Scientist: The target is a bacterial protein annotated as part of a plasmid stabilization system, and the binder is a 119-residue nanobody.

Target sequence: MNLEKNWELKIDPGVYKDLSKIPKNYATKIWDAISYFSNSPYSGDIEKIKGEVNLWRRRVGVYRIFYEIYPKVNFIHILWIERRSSKTY

Starting nanobody: QVQLQESGGGLVQAGGSLRLSCAASGFIDDSYLVGWYRQAPGKEREFVAAITRRGLAFYADSVKGRFTISRDNAKNTVYLQMNSLKPEDTAVYYCAAHSARNPDEEDYWGQGTQVTVSS

In silico complex, binder last:
């Protein structure tokens, strides 16, 4: 009997494009982190972005995964990936 | 302070189509996910589909490819287009609004509309 809910991932098409521009070893690590969201979107190095309605960030090395969590329906929308920039302080 | 009113249910033959509507009164800001659930006799209520105010749609596996959720923000109304209906889709369909910002907030629910699919 599985007592944990499985999360359904919806991956924005732009995420696949973002990953194609990232070196393969980092893209694999990012994809592993995304795949793990089906177990829990709340684990790892995460932060809910202040001032946004429902935007979360998960850090993976020098990259960040941006996503939304919809707990009432057990869905996660993976939105985009970006590399950390010096401007983010 | 939000009231949800479903309409469009009825009796339809297998393979047919119905379109459900959920009209909301009051303010639902961008932080709400509006969706459809269904409950057949003797079963637990199950998720069907949901849509964000900006149009991102989510579907249960059992209805993917057959049902389409959409919304008209000017009318504050969410629609569920149900195609290729099966007897297994027979249920009371409920509209609900959930806070995406704070999942601990109380949900809003409609009264339900009956959908019956005969073979």
């Amino acid at each position: 009997m599985n007592l944990e809910k499985n999360w359904e991932l919806k991956i924005d098409p732009g995420v696949y494009k973002d990953l194609s521009k990232i070196p393969k070893n980092y893209a694999t690590k990012i994809w592993d982190a995304i795949s793990y969201f089906s177990n829990s979107p709340y684990s790892g190095d995460i932060e809910k972005i202040k001032g946004e309605v429902n935007l979360w960030r998960r850090r993976v090395g020098v990259y960040r995964i941006f996503y939304e969590i919809y707990p009432k329906v057990n869905f996660i929308h993976i939105l985009w990936i970006e590399r950390r920039s010096s401007k983010t302080y | 302070q939000v009231q949800l009113q479903e309409s469009g249910g009825g009796l339809v033959q297998a393979g047919g189509s119905l379109r459900l509507s959920c009209a909301a009164s009051g303010f639902i800001d961008d932080s709400y996910l509006v969706g459809w659930y269904r409950q057949a006799p003797g079963k637990e209520r199950e998720f069907v589909a949901a849509i964000t105010r900006r149009g991102l749609a989510f579907y249960a596996d059992s209805v993917k490819g057959r049902f389409t959720i959409s919304r008209d923000n000017a009318k504050n109304t969410v629609y569920l287009q149900m195609n290729s209906l099966k007897p297994e889709d027979t249920a009371v369909y409920y509209c609900a609004a959930h806070s995406a910002r704070n999942p601990d907030e109380e949900d809003y629910w409609g009264q339900g509309t009956q959908v019956t699919v005969s073979s």

Where is the site?

Colleague: It spans the target's strand residues E8, K10, K48, E68, Y70, F75, H77 and L79, and its loop residues V53, N54, P71, K72 and V73. Numbering is sequential along each chain, with no antibody scheme. Every structure and outcome here is a computed prediction, not a laboratory measurement.

Scientist: How does A100E, in the binder's CDR3, compare with the start?

Colleague: It probably outperforms it, and becomes the incumbent, our best design so far. The starting nanobody cannot be placed on the target with confidence, whereas E100 rests against target Y70. The longer side chain may help seat the loop on that ring.

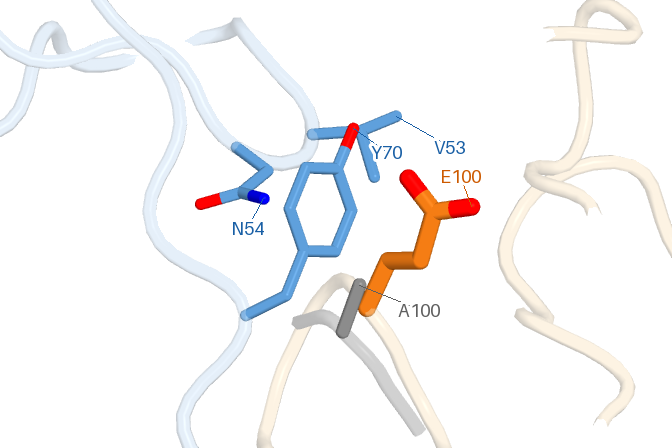
A100E, with the old side chain in gray, the new one in orange, and target V53, N54 and Y70 in blue. Here and below, any dashes link polar atoms that lie close in one sampled model; the text goes by what most predictions agree on, which may be fewer bonds.

Scientist: What is the expected effect of N102D, also in CDR3?

Colleague: Essentially none, so the incumbent stays. Neither asparagine nor aspartate keeps a steady hold on the target here. A salt bridge appears elsewhere, between binder K64 and target E8, without evident benefit.

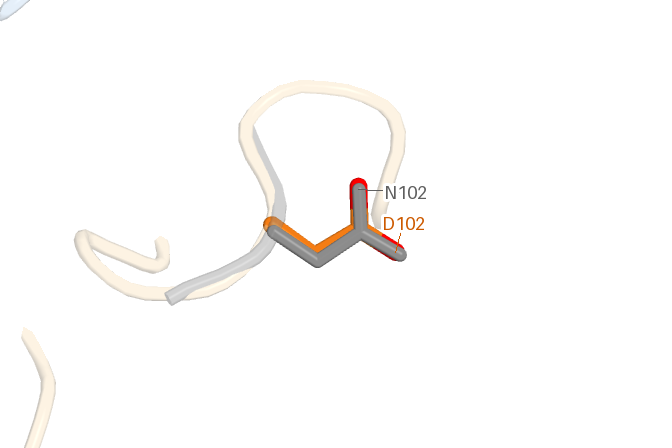
N102D, with no target residue near enough to be drawn.

Scientist: Does A57D in CDR2 favor binding or disfavor it?

Colleague: Neither, the prediction suggests, and it is not kept. A57 only grazes target K10, while D57 makes a backbone hydrogen bond to it, and binder K64 again pairs with target E8. The new carboxylate forms no salt bridge with K10, which may be why it adds little.

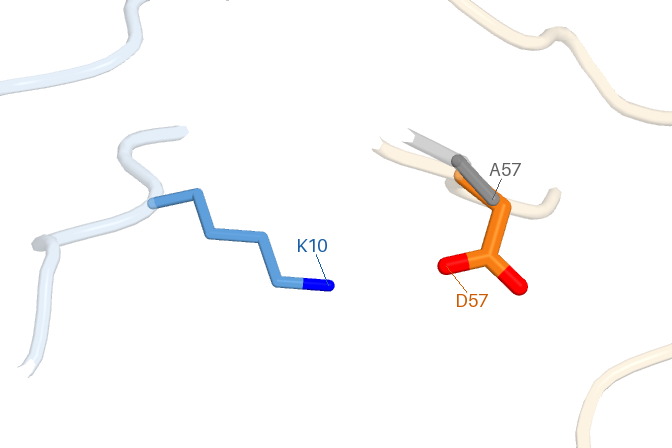
A57D beside target K10.

Scientist: Does P103R in CDR3 improve binding?

Colleague: No, predicted binding is worse, so proline stays. P103 lies against target P71, and arginine trades that for a hydrogen bond to target Y42, while binder E100 picks up target N54. The ring-to-ring fit, or proline's stiffening of the loop, may be worth more than those gains.

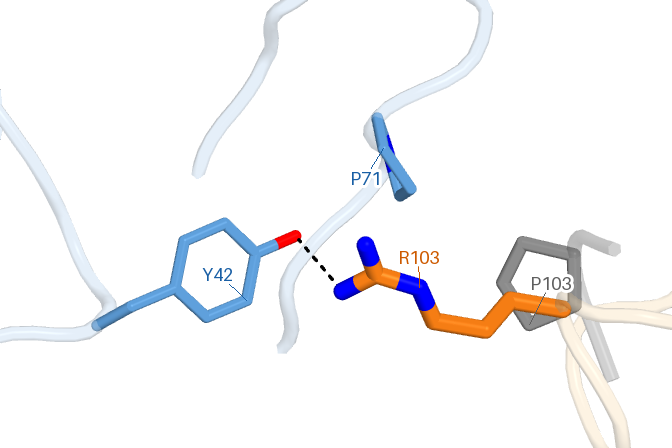
P103R with target Y42 and P71.

Scientist: Should I expect E100T in CDR3 to boost binding?

Colleague: No, expect a decline, so glutamate remains. Threonine keeps the contact with target Y70 and adds N54, but binder R53 loses its packing against target V53 and its salt bridge to E68. A short, branched side chain may seat the loops differently.

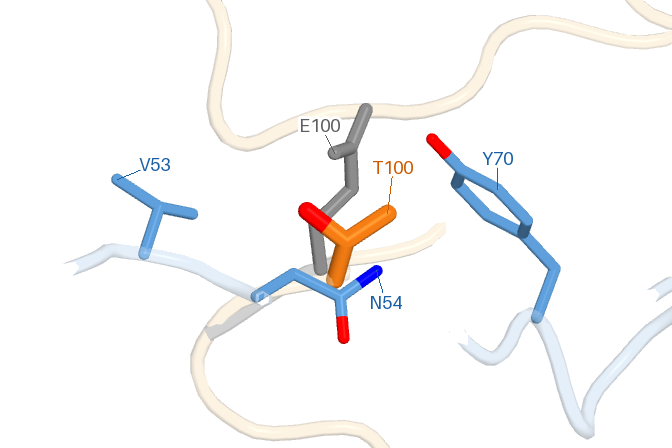
E100T with target V53, N54 and Y70.

Scientist: How does E100I compare with the incumbent?

Colleague: It probably matches it, and is not adopted. Isoleucine touches target V53 and N54 as well as Y70, binder L56 reaches Y70, and binder K64 pairs with target E8. Binder R53 loses the same contacts as with threonine, so the wider packing may be compensating. A negative charge at position 100 seems dispensable.

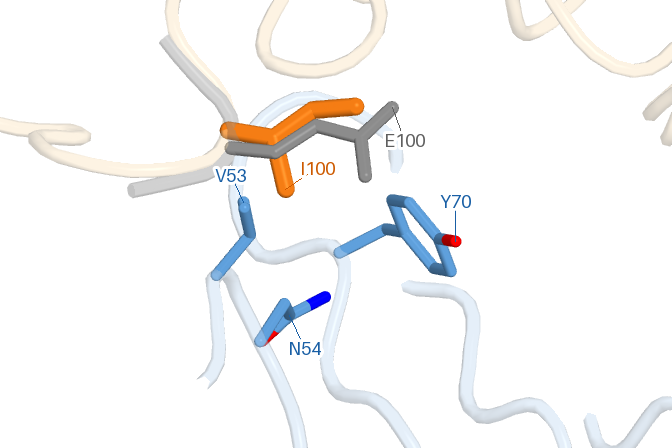
E100I with target V53, N54 and Y70.

Scientist: What is the expected effect of H98E in CDR3?

Colleague: It is expected to diminish binding sharply, so histidine stays. H98 leans on target K72, but with glutamate the nanobody has no reliable placement. An acid near lysine sounds attractive, yet the ring may supply a packing surface that glutamate cannot.

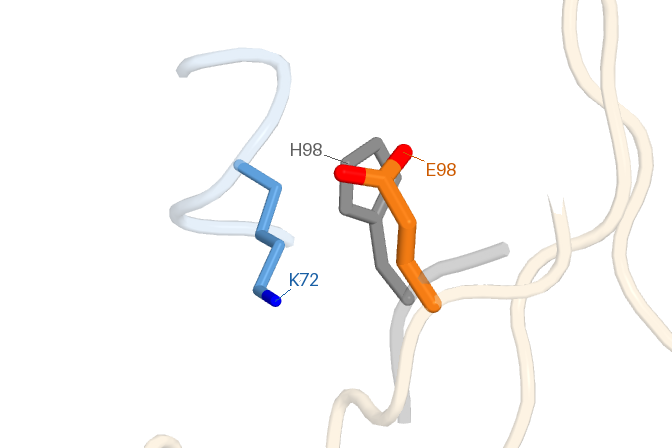
H98E beside target K72.

Scientist: Does R101W, in the same loop, favor binding or disfavor it?

Colleague: It disfavors it in the prediction, and is dropped. R101 makes a backbone hydrogen bond to target K48 and nestles against V53. With tryptophan, no dependable arrangement emerges. Perhaps a rigid indole cannot fit where the flexible arginine does.

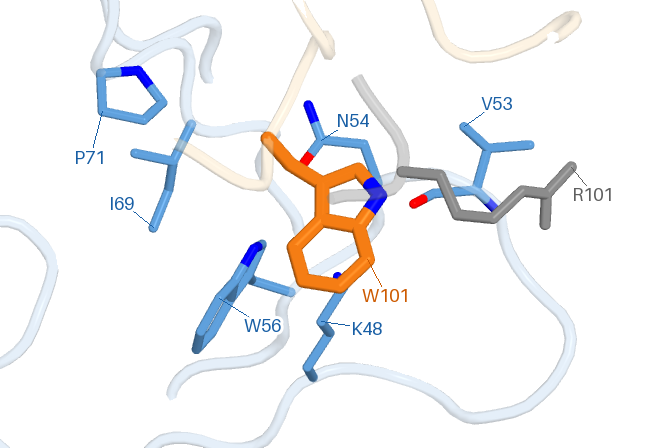
R101W laid onto the earlier design's pose, with target K48, V53, N54, W56, I69 and P71.

Scientist: Does E100G improve binding?

Colleague: No, modelled binding is far worse, and glutamate stays. Glycine removes the side chain that meets target Y70, and the placement becomes uncertain, as with alanine. Since glutamate and isoleucine do best and threonine trails them, I infer that this position needs some bulk. Glycine may also loosen the loop.

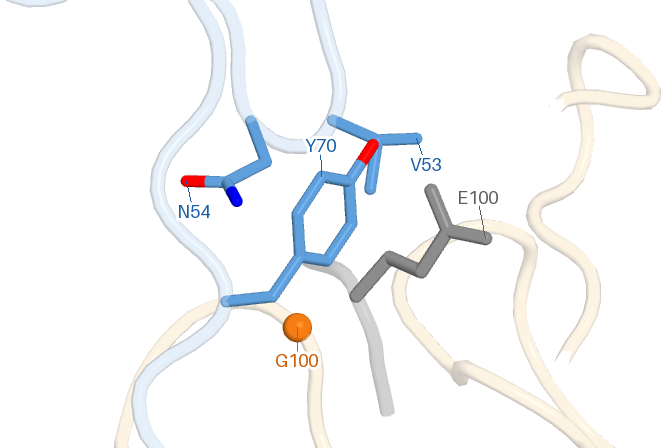
E100G with target V53, N54 and Y70.

Scientist: Should I expect a boost from L56Q in CDR2?

Colleague: No, expect no change, and the incumbent stands. Glutamine sits against target K10 and H77 just as leucine does, and binder K64 gains its bridge to target E8. The position apparently does not need a large hydrophobic group.

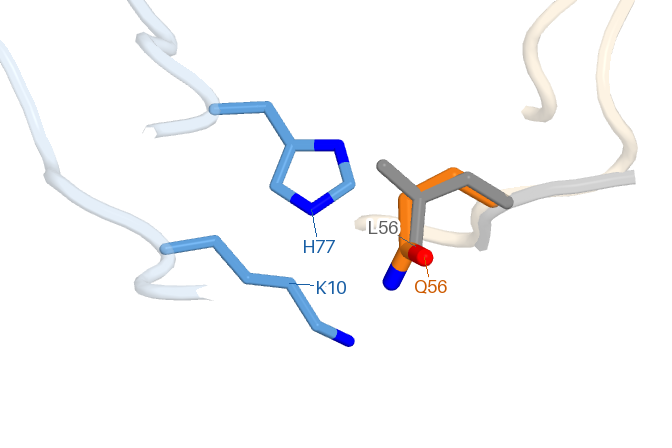
L56Q with target K10 and H77.

Scientist: How does L56A fare against the incumbent?

Colleague: It probably outperforms it, and is carried forward alongside A100E. Alanine still touches target K10 and H77. Binder K64 pairs with target E8, but that also happens in neutral designs, so the contacts don't explain the gain. A smaller side chain may let CDR2 settle more easily.

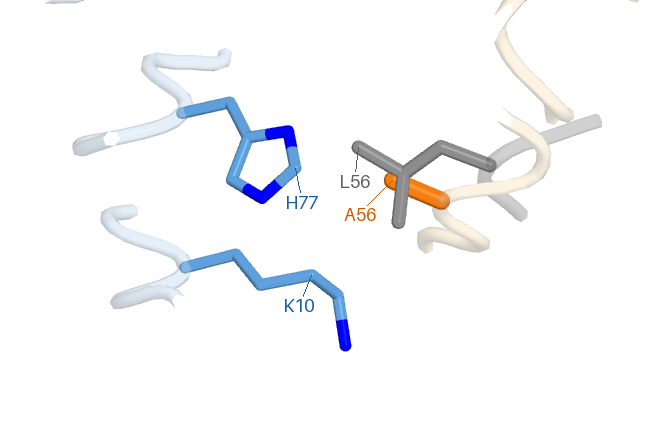
L56A with target K10 and H77.

Scientist: Does T52N, also in CDR2, favor binding or disfavor it?

Colleague: It is predicted to favor it, and joins the incumbent. Threonine only packs against target Y70, whereas asparagine also hydrogen-bonds to it, and binder F58 gains contact with target Y70 and H77. There are apparent costs: binder R54 stops packing against target E68 and L79, and target E8 loses binder K64 and has the like-charged binder D61 nearby. A better fit around Y70 plausibly outweighs them.

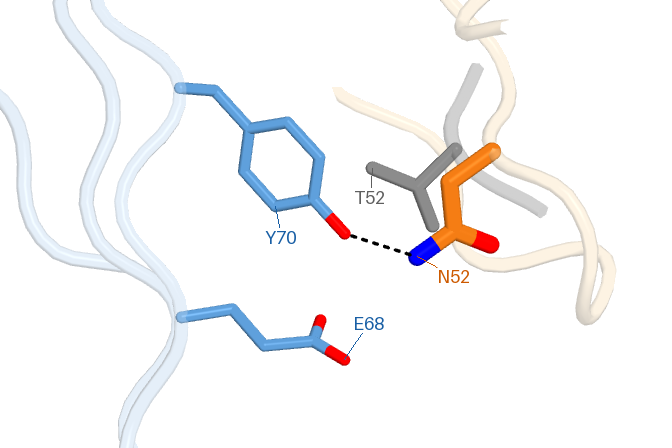
T52N with target E68 and Y70.

Scientist: Does S31R in CDR1 improve binding?

Colleague: No, computed binding worsens, so serine stays. S31 tucks against target V53, while arginine finds no lasting partner, and binder P103 loses its backbone hydrogen bond to target K72. The long, charged side chain may not fit this spot.

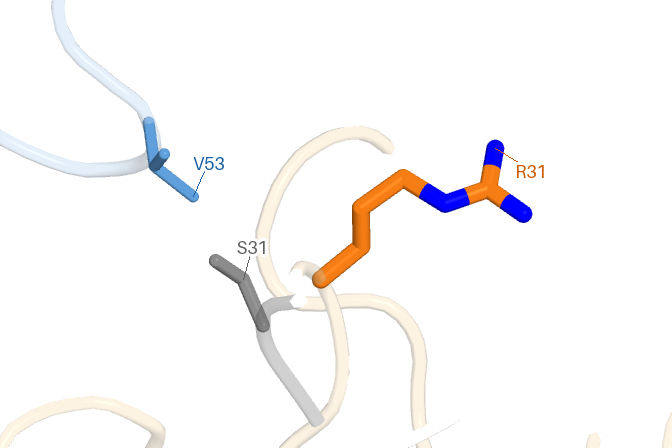
S31R beside target V53.

Scientist: Should I expect H98F in CDR3 to boost binding?

Colleague: No, expect much the same, and histidine is retained. Phenylalanine likewise lies against target K72. Binder Y37 gains a hydrogen bond to that lysine's backbone, while binder R101 loses its bond to target K48. Set beside the glutamate result, this suggests that a ring suits position 98.

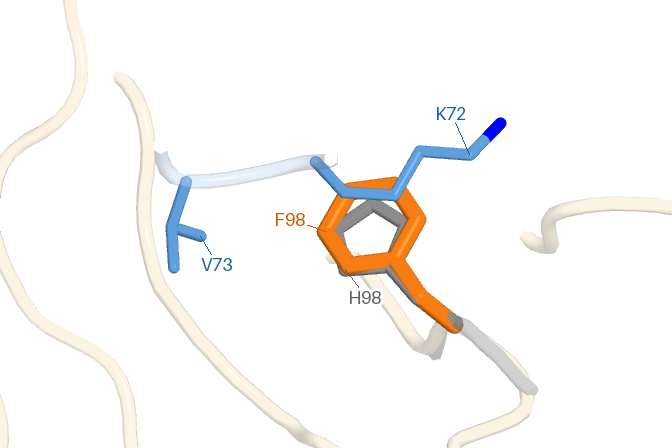
H98F with target K72 and V73.

Scientist: How does A57T in CDR2 compare with the incumbent?

Colleague: It probably matches it, so alanine stays. In this incumbent A57 already has the backbone hydrogen bond to target K10, and threonine preserves it. As with aspartate, the side chain seems to matter little.

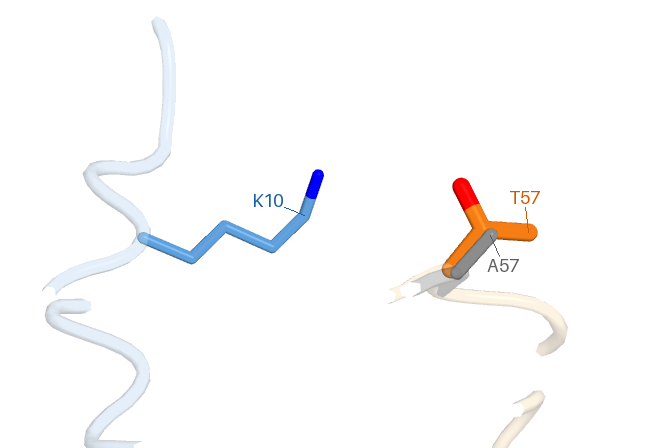
A57T beside target K10.

Scientist: What is the expected effect of its neighbor, F58W?

Colleague: It is expected to diminish binding, and is not kept. F58 contacts target K10, Y70, F75 and H77, and tryptophan adds E8. Binder N52 and R54 also gain contact with target H77, R54 packs against E68, and binder D61 no longer sits close to E8. However, binder F47 leaves target V73 and binder H98 leaves target K72. The larger ring may shift the nanobody away from that target loop.

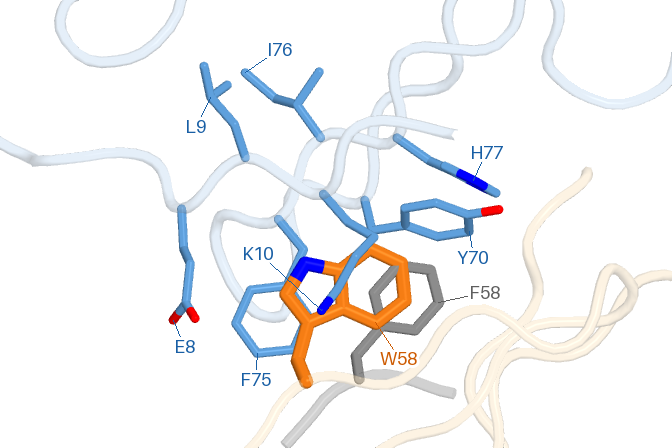
F58W with target E8, K10, Y70, F75 and H77 among the residues drawn.

Scientist: Does N52R in CDR2 favor binding or disfavor it?

Colleague: It strongly disfavors it in the prediction, so asparagine remains. Arginine keeps the hydrogen bond and packing with target Y70 and adds a salt bridge to E68. But binder R53 and R54 both lose their bridges to E68, and R53 comes off target V53. A third consecutive arginine probably competes for an acid that is already paired.

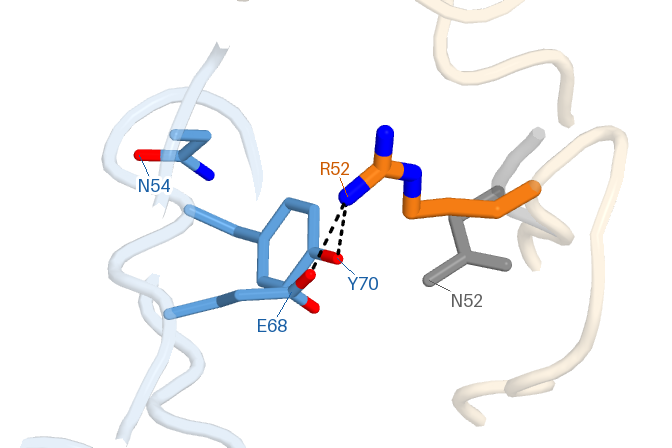
N52R with target N54, E68 and Y70.

Scientist: Does S31I in CDR1 improve binding?

Colleague: No, predicted binding is worse, and serine stays. Isoleucine might seem a natural partner for target V53, but it loses serine's contact there. Binder R53 also lets go of target V53 and E68, and binder A57 loses its bond to target K10. New contacts from binder N52 to target H77, and binder R54 to E68 and H77, apparently don't compensate. Taken with arginine, this points to a size limit.

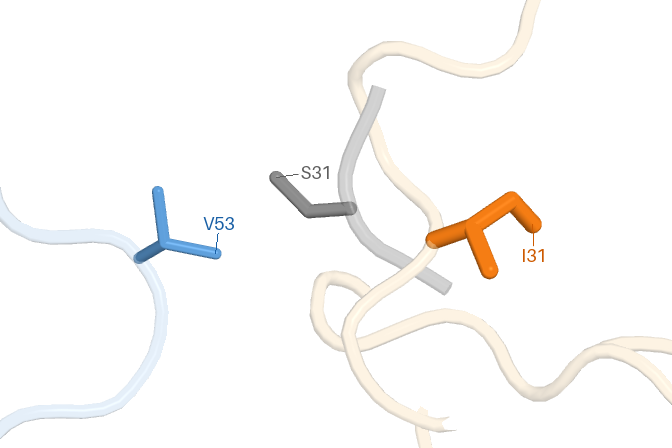
S31I beside target V53.

Scientist: Which design is best overall?

Colleague: The one carrying A100E, L56A and T52N. It is predicted to bind far better than the start, though its interface is modelled with only moderate confidence.

Final nanobody: QVQLQESGGGLVQAGGSLRLSCAASGFIDDSYLVGWYRQAPGKEREFVAAINRRGAAFYADSVKGRFTISRDNAKNTVYLQMNSLKPEDTAVYYCAAHSERNPDEEDYWGQGTQVTVSS

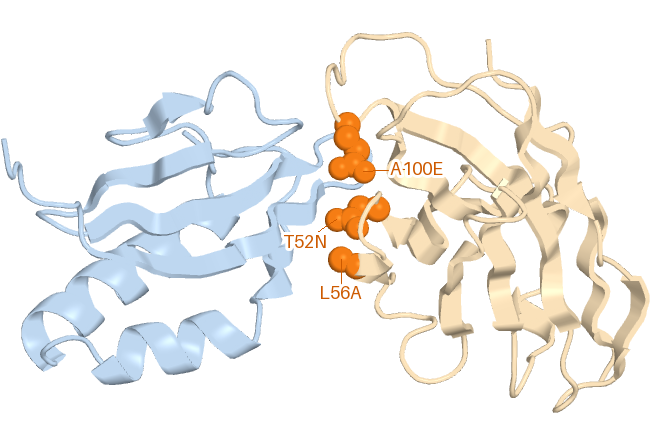
The whole final complex, with the target in pale blue, the binder in pale orange, and the side chains that differ from the start as orange spheres.

Scientist: So what does this target want from a binder?

Colleague: The predictions favor surrounding target Y70. In the final design, binder N52 and E100 hydrogen-bond to it and pack against it, with L33 and F58 adding nonpolar contact. Position 100 seems to need bulk more than charge, and position 58 prefers phenylalanine to tryptophan.

Along the target's P71 to F75 stretch, they favor the binder's proline at 103 and a ring at 98. Binder F47 covers target V73 and F75, and binder D107 pairs with target K72, though neither position is varied. Binder R53 and R54 pair with target E68, while binder S31, R53 and R101 gather around target V53.

Small side chains are favored at binder positions 31 and 56, while 57 and 102 tolerate the replacements tried. The predictions argue against shrinking position 100, an acid at 98, tryptophan at 101, and arginine at 52 or 103. Above all, they favor new contacts that leave the important existing ones in place.